Scientist: The target is a TetR/AcrR family transcriptional regulator from Actinomycetes.

Target sequence: MTAETDPPARRGRGRPRDAGADRAILEAALELFVERGVEGASMEQIAKRAGVGKLTVYRRWSSKEELLSQAIESARENLPDAPPEDFDAVPLADLVRESIPAQVDMMADPKFAGMIAQIFGSRVSHPLLMQTYWEHYVEPRRRAVHALLRRAQAEGQLDPDADLDVVIDMMVGALMYRMLQPSTPDRDEIRRYLEEVYRRSGLLPNG

Starting minibinder: SRRERRRRRRERQFDFFLRFYRRNNGGDRRDFTDGDRHRAFLIFAVLRLLLGLFFAIFVDFWFFDLERRRR

A model of the two together, with the target as the first chain:
């Protein structure tokens, strides 16, 4: 009774279970990174948050930086694949204006300024994490915002010769710098600041 | 699949955003039409692009954290 077939290389029995455990660990790692930065998140804390043994984590990732980089990469799956079909049918300024209340709510969250400081502070001490964050989160969004700014140029709201990378850097830099200052802005100040930044960037009309 | 998971996640995030949109645009005093929902979706797309430009991880974490707080 010899099996006549050579079965194909078997799929790992634990692949579905490994993927589920890996997802839980990656999610816990991302949560702790946002809450505490790289220095405040340990492999042991990540394992505890994920509800797994320390050995499970250590077997899969050799370092905290490797684990956090993969967590950041895997989370990028929430990016939009394409803009809505009739996105261009609505005036851009109207969409920007109506999105501001939600932006204010998010920026008023106490964790927002802390997260900025922790990500910004990782540039020197953890360059792989910053590179991963930039490549997977920032660059795709910069490209998408380029399209919005080109539309603002076409509508006469932004200088057609403007360097759009510099416009983006000015927008981000202003908001980051304001949130890192010692005085905490209230909701009205956040709203006014966002409005001014967007007016200067051609995303809201002057006046 | 990977594409299917992304679609489901975006749908959940939009549903949470829709509650914010209703509260910030005069509450529940009038019927919320299909046109209102579509406009909210366009605004959600702009929100994710602009605020995500600044701190994409925070936007994703913020929606995820709101989901947990509801329990």
């Amino acid at each position: 009774m010899t099996a006549e077939t050579d079965p194909p290389a078997r799929r790992g029995r634990g692949r579905p279970r490994d993927a589920g455990a890996d997802r839980a660990i990656l999610e816990a790692a991302l949560e702790l990174f946002v809450e505490r930065g790289v220095e405040g998140a340990s492999m042991e804390q990540i394992a505890k948050r994920a509800g797994v043994g320390k050995l499970t984590v250590y077997r899969r990732w050799s370092s905290k930086e490797e684990l956090l980089s993969q967590a950041i990469e895997s989370a990028r799956e929430n990016l939009p694949d394409a803009p809505p079909e009739d996105f261009d049918a609505v005036p851009l300024a109207d969409l920007v204006r109506e999105s501001i209340p939600a932006q204010v709510d998010m920026m008023a969250d106490p964790k927002f300024a802390g997260m900025i400081a922790q990500i910004f502070g990782s540039r020197v001490s953890h360059p792989l994490l910053m590179q991963t964050y930039w490549e997977h989160y920032v660059e795709p969004r910069r490209r998408a915002v380029h399209a919005l700014l080109r539309r603002a140029q076409a509508e006469g709201q932004l200088d057609p010769d403007a360097d759009l990378d510099v416009v983006i850097d000015m927008m981000v830099g202003a908001l980051m710098y304001r949130m890192l200052q010692p005085s905490t802005p209230d909701r009205d100040e956040i709203r006014r600041y966002l409005e001014e930044v967007y007016r200067r960037s051609g995303l809201l009309p002057n006046g | 699949s990977r594409r299917e998971r992304r679609r489901r996640r975006r749908e959940r995030q939009f549903d949470f955003f829709l509650r914010f949109y209703r509260r910030n645009n005069g509450g529940d005093r009038r019927d919320f039409t299909d046109g209102d929902r579509h406009r909210a979706f366009l605004i959600f797309a702009v929100l994710r692009l602009l605020l995500g430009l600044f701190f994409a991880i925070f936007v994703d974490f913020w929606f995820f954290d709101l989901e947990r707080r509801r329990r």

Colleague: Every structure and outcome here is a computed prediction, not a laboratory measurement.

Scientist: In the first trial, the binder gets lysine in place of Arg9, and isoleucine in place of both Phe55 and Phe64. What effect is expected?

Colleague: Essentially none, so the starting design remains the current lead. In helix 2, Ile55 keeps the target's Phe112 and Ile116 and adds Met115 and Ile119, suggesting that this greasy patch accepts either shape. Lys9 and Ile64 find no stable partners.

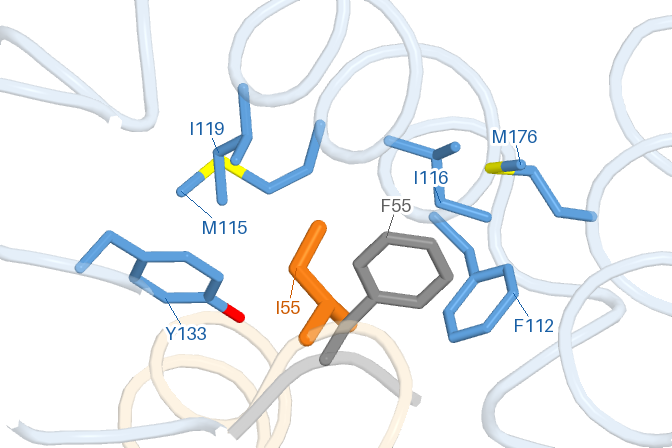
Isoleucine in place of Phe55 near target Phe112 and Ile116, with the old side chain gray, the new orange and target residues blue. Here and below, any dashes link polar atoms that lie close in one sampled model; only those that persist from model to model count as bonds in the text.

Scientist: Does tyrosine in place of Phe63 bind more tightly or more loosely?

Colleague: About equally, by prediction, so it isn't kept. In helix 3, Phe63 rests on the target's Met106, while tyrosine only grazes Met106 and Ala102.

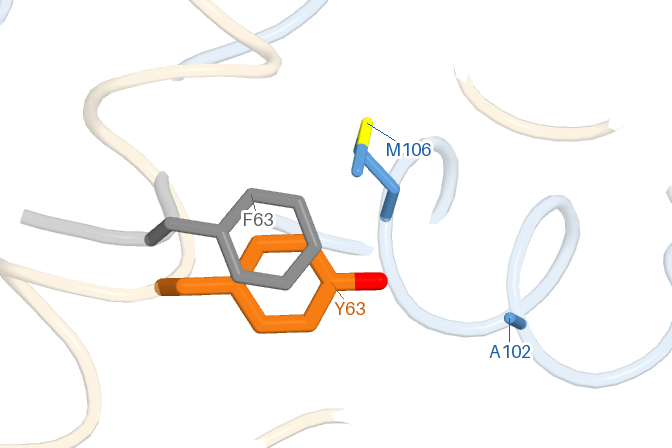
Tyrosine in place of Phe63, beside target Ala102 and Met106.

Scientist: Are leucine in place of Phe41, valine in place of Leu42 and tyrosine in place of Phe58 favourable together?

Colleague: Unfavourable, as modelled, and they are dropped. Leu41 loses the target's Pro84, and Val42 keeps Leu95 but loses Pro84, Phe87 and Val90. Tyr58 adds hydrogen bonds to target Met106 and Asp109, which perhaps cannot repay that lost hydrophobic packing.

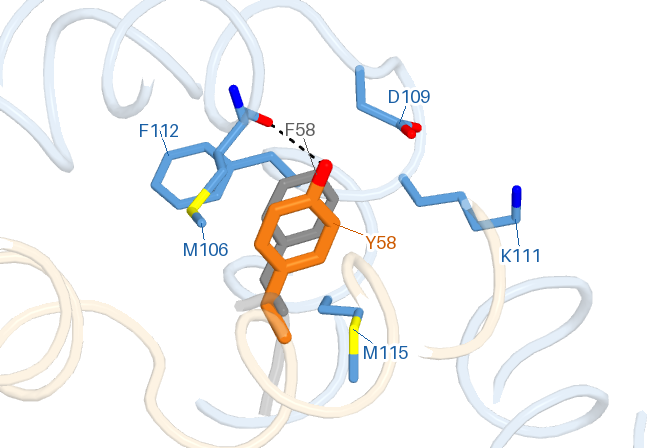
Tyrosine in place of Phe58, among target Met106, Asp109 and Phe112.

Scientist: Would proline in place of Ala45, arginine in place of Leu53 and alanine in place of Phe63 disrupt binding?

Colleague: Yes, predicted binding suffers severely, and they are discarded. No reliable bound arrangement emerges. Leu53 normally nestles against the target's Val145, Ile168 and Val172, near Arg141 and Arg142, an unwelcoming spot for positive charge. Proline could also distort helix 2, so the cause stays uncertain.

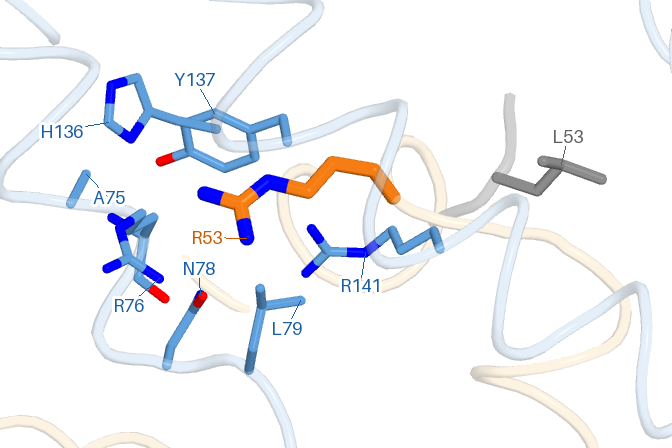
Arginine in place of Leu53, overlaid on the earlier pose near target Tyr137 and Arg141.

Scientist: What should isoleucine in place of Leu51 do?

Colleague: It is expected to make little difference, and the current lead stands. Both of these similarly sized hydrophobic residues meet the target's Gln103, Met106 and Met107.

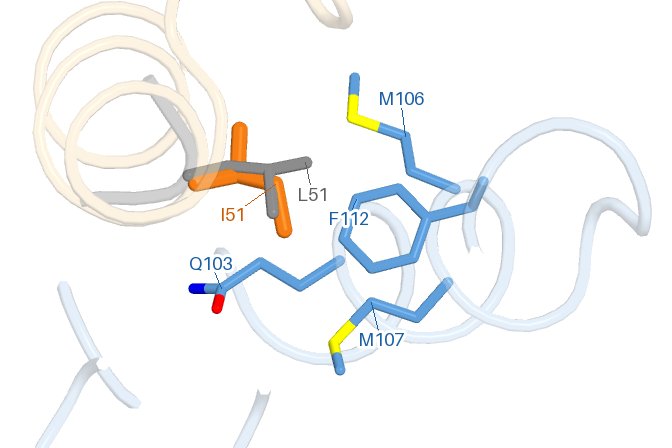
Isoleucine in place of Leu51, beside target Gln103, Met106 and Met107.

Scientist: Is binding tighter or looser with leucine in place of Phe64?

Colleague: Neither, in the prediction, so Phe64 stays. Leucine gives up the ring's contact with the target's Glu31, which apparently contributes little.

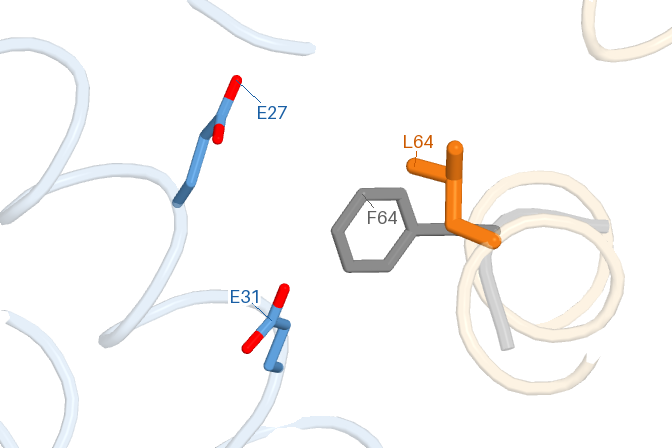
Leucine in place of Phe64, near target Glu27 and Glu31.

Scientist: How do asparagine in place of Arg6, tryptophan in place of Tyr21 and methionine in place of Leu51 fare?

Colleague: They are predicted to be favourable, and become the current lead. In helix 1, Asn6 hydrogen-bonds to the backbone of target Arg76, where arginine only brushed Glu77. Trp21, like tyrosine, skims target Glu98, and Met51 keeps Gln103 and Met106 but loses Met107. The hydrogen bond may help, though no change is tested alone.

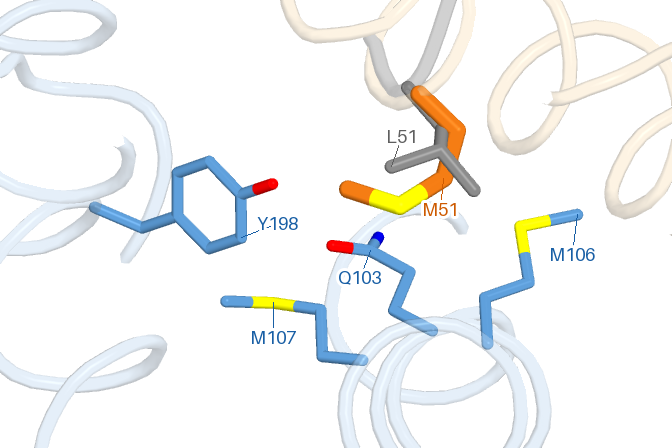
Methionine in place of Leu51, near target Gln103, Met106 and Met107.

Scientist: Would lysine in place of Arg2, leucine in place of His38 and tyrosine in place of Phe64 disturb binding?

Colleague: No, computed binding is about the same, and none is kept. Lys2 avoids a like-charge encounter with the target's Arg76, but Leu38 forfeits a hydrogen bond to Asp86, so the effects may cancel. Tyr64 finds no partner.

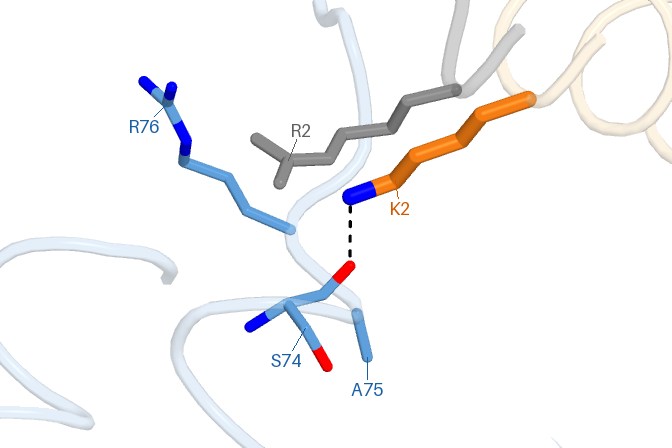
Lysine in place of Arg2, near target Ser74, Ala75 and Arg76.

Scientist: What is expected from leucine in place of Ser1, methionine in place of Phe17 and asparagine in place of Phe41?

Colleague: Weaker predicted binding, so they are dropped. Position 1 stays uninvolved, Met17 loses a light touch on target Ala102, and Asn41 hardly reaches Pro84. Aromatic rings pack well against proline, and both sets that remove Phe41 fare worse, although each includes other changes.

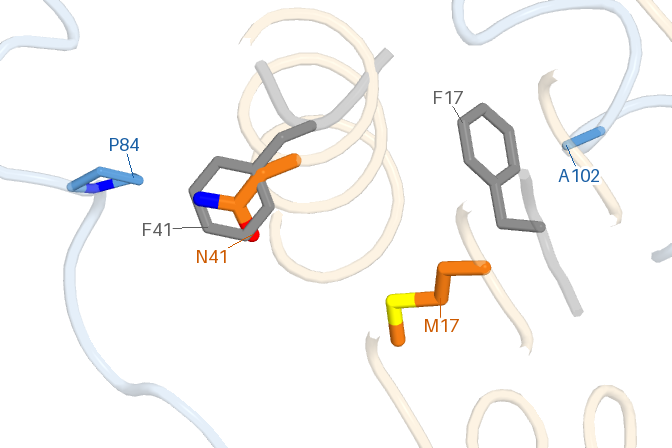
Asparagine in place of Phe41 and methionine in place of Phe17, with target Pro84 and Ala102.

Scientist: Do lysine in place of Asn24, tyrosine in place of Ala45 and phenylalanine in place of Leu47 tighten or loosen binding?

Colleague: They tighten it, by prediction, and join the current lead. Positions 24 and 45 previously had no steady partners. Now Lys24 forms a salt bridge with the target's Asp105, and Tyr45 lies along its loop at Pro80, Ala82, Pro83, Pro84 and Phe87. Phe47 keeps leucine's partners, target Ala102, Gln103 and Met106. Either new attachment could contribute.

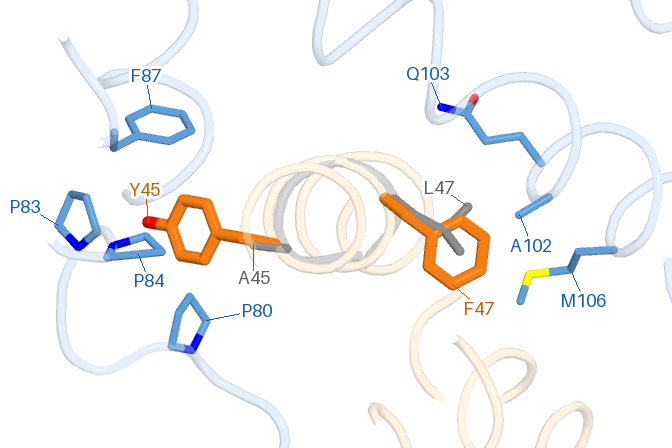
Phenylalanine in place of Leu47 and tyrosine in place of Ala45, with target Met106, Pro83, Pro84 and Phe87.

Scientist: Are glutamate in place of Tyr45, leucine in place of Phe58 and alanine in place of Val59 favourable?

Colleague: They look neutral in the model and aren't adopted. Glu45 abandons the target's proline-rich loop, Leu58 shifts toward its Ile116 and Ile119, and Ala59 still touches Met106. A loss and a gain may be offsetting each other.

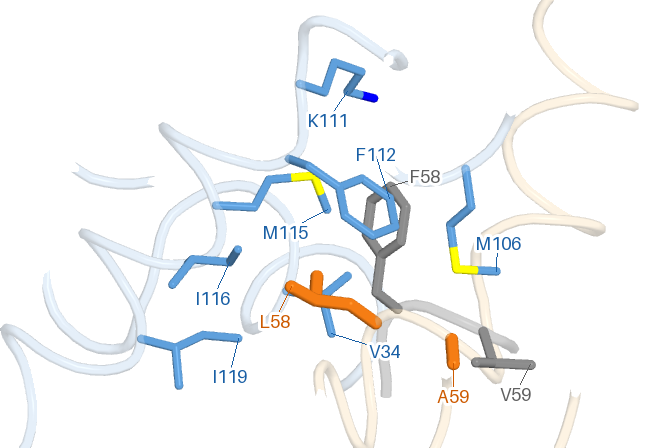
Leucine in place of Phe58 and alanine in place of Val59, near target Met106, Phe112 and Ile119.

Scientist: Would lysine in place of Arg39, valine in place of Leu49 and phenylalanine in place of Asp60 disrupt binding?

Colleague: Yes, predicted binding weakens, so the current lead stands. Lys39 preserves the salt bridge to target Glu98, and Val49 keeps Ala144 and Leu148 while adding Val145. Phe60, however, loses aspartate's hydrogen bond to target Asn78. That is one plausible cost, and valine's poorer fit in helices is another.

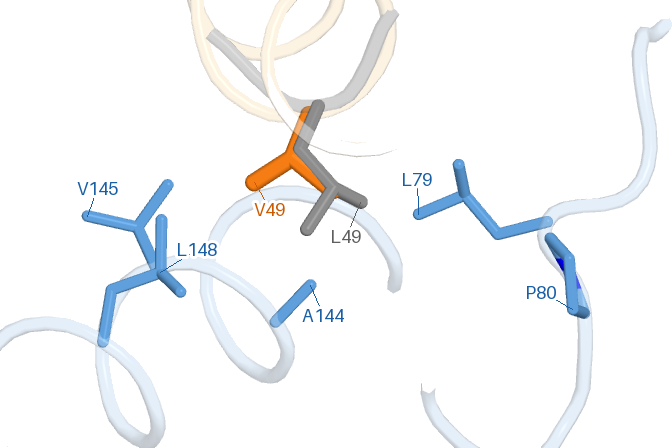
Valine in place of Leu49, near target Ala144, Val145 and Leu148.

Scientist: What about phenylalanine in place of Asn6, leucine in place of Phe20 and alanine in place of Phe54?

Colleague: Little effect is expected, and none is retained. Phe6 adds contact with target Arg76, while Leu20 loses Ala102 and only grazes Asp105. Ala54 gives up target Met171 and Leu175 but keeps Val172, and its backbone hydrogen-bonds to Tyr133. The large ring at 54 seems dispensable.

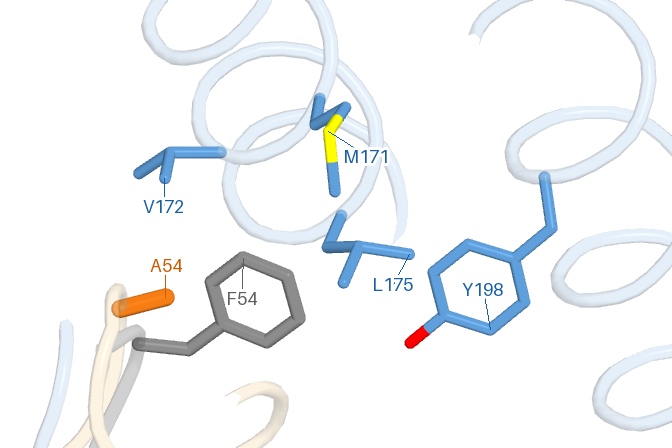
Alanine in place of Phe54, near target Met171, Val172 and Leu175.

Scientist: Does leucine in place of Phe58, alone, bind more tightly or more loosely?

Colleague: More tightly, the prediction says, making it the current lead. Position 58 leaves the target's Met106 and charged Asp109 and Lys111, keeps Phe112 and Met115, and gains Val34, Ile116 and Ile119. Leucine probably fits this hydrophobic pocket better, a benefit its earlier companions at 45 and 59 may have masked.

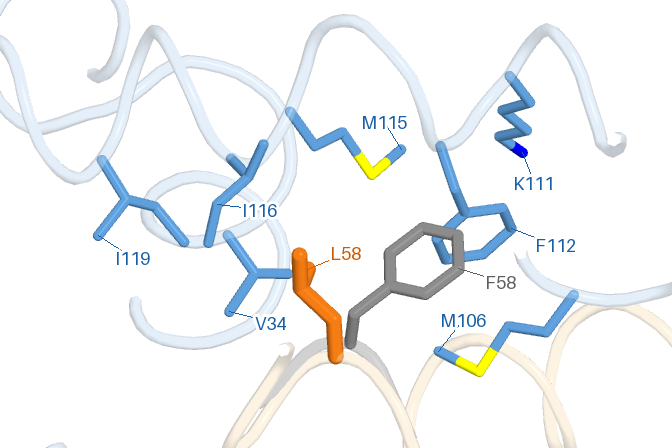
Leucine in place of Phe58, among target Val34, Phe112, Met115, Ile116 and Ile119.

Scientist: Are arginine in place of His38, alanine in place of Phe54 and glutamate in place of Asp65 favourable or unfavourable?

Colleague: Neither, as computed, so they aren't kept. Arg38 trades a hydrogen bond to the backbone of target Glu85 for a salt bridge with Asp86, while Glu65 loses the bridge to target Lys111. Ala54 still reaches target Val172 and Leu175, though not Met176.

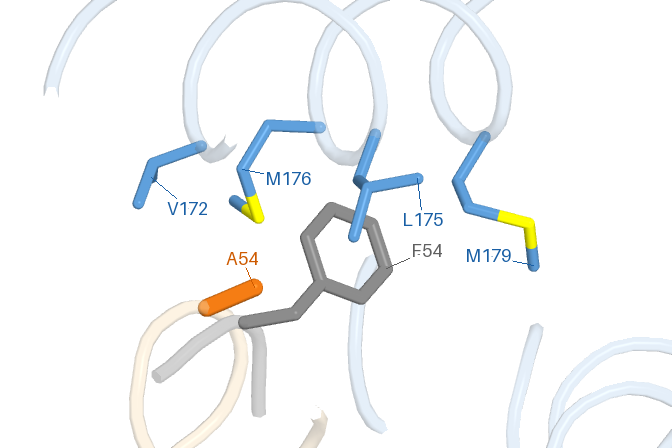
Alanine in place of Phe54, beside target Val172, Leu175 and Met176.

Scientist: Would tyrosine in place of Arg5, leucine in place of Phe20 and glycine in place of Ala56 disrupt binding?

Colleague: No, modelled binding holds steady, and the current lead is unchanged. Tyr5 replaces a likely repulsion from target Arg23 with packing, and hydrogen-bonds to Glu27. But Leu20 loses target Pro101, Ala102 and Asp105, and Gly56, in the loop between helices 2 and 3, loosens contact with Tyr137.

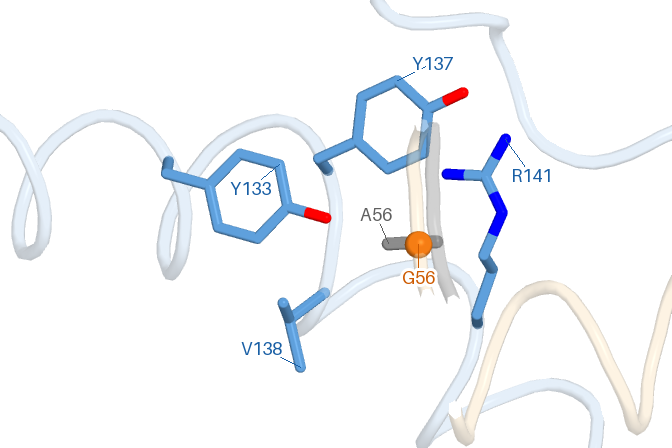
Glycine in place of Ala56, near target Tyr133 and Tyr137.

Scientist: What is expected from valine in place of Ala40, alanine in place of Phe54 and glycine in place of Ala56?

Colleague: Stronger predicted binding, so all three are kept. Position 40 has no stable target contact either way, and Ala54 retains only target Leu175. Gly56 swaps packing on target Tyr137 for a backbone hydrogen bond to it. Less bulk and more flexibility may let the turn settle together, but both changes appeared earlier in neutral sets, and a role for Val40 cannot be excluded.

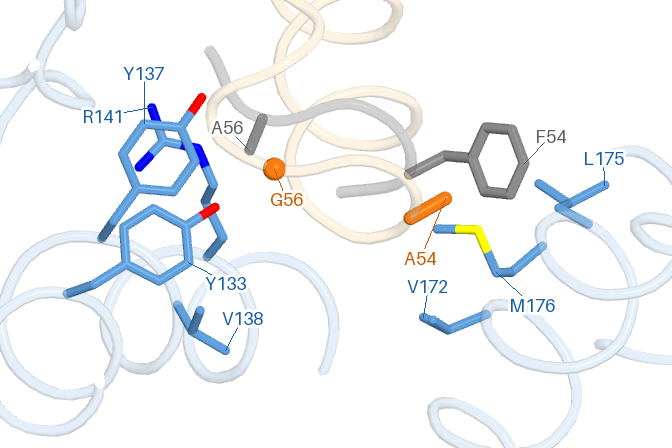
Alanine in place of Phe54 and glycine in place of Ala56, near target Tyr137 and Leu175.

Scientist: Which design is best overall?

Colleague: That one, with a confidently modelled interface and far better predicted binding than the start.

Final sequence: SRRERNRRRRERQFDFFLRFWRRKNGGDRRDFTDGDRHRVFLIFYVFRLLMGLAFGILVDFWFFDLERRRR

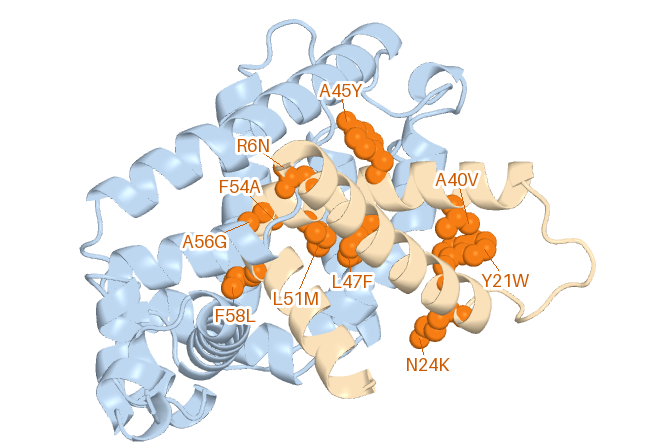
The final complex, with the target pale blue, the binder pale orange and side chains that differ from the start as orange spheres.

Scientist: What does this target want from a binder?

Colleague: The predictions favour a hydrophobic face on binder helix 2. Phe41, Leu42, Tyr45 and Val46 cover the target's Pro84, Phe87 and Leu95, while Leu49 and Leu53 meet the region around its Val145. Binder Phe47 and Met51 sit by target Gln103, and Phe55 and Leu58 fill the patch at target Phe112 and Ile116. Leucine over phenylalanine at 58 is the only gain traced to a single change.

Around that core, they favour small residues at binder 54 and 56 together, aspartate at 60 for hydrogen bonding, and positive charges at 24 and 39 facing target Asp105 and Glu98. Binder position 64 is tolerant. Judging from combined changes, they discourage shrinking 41 or 42, a bulky hydrophobic residue at 60, proline within helix 2 and positive charge at 53.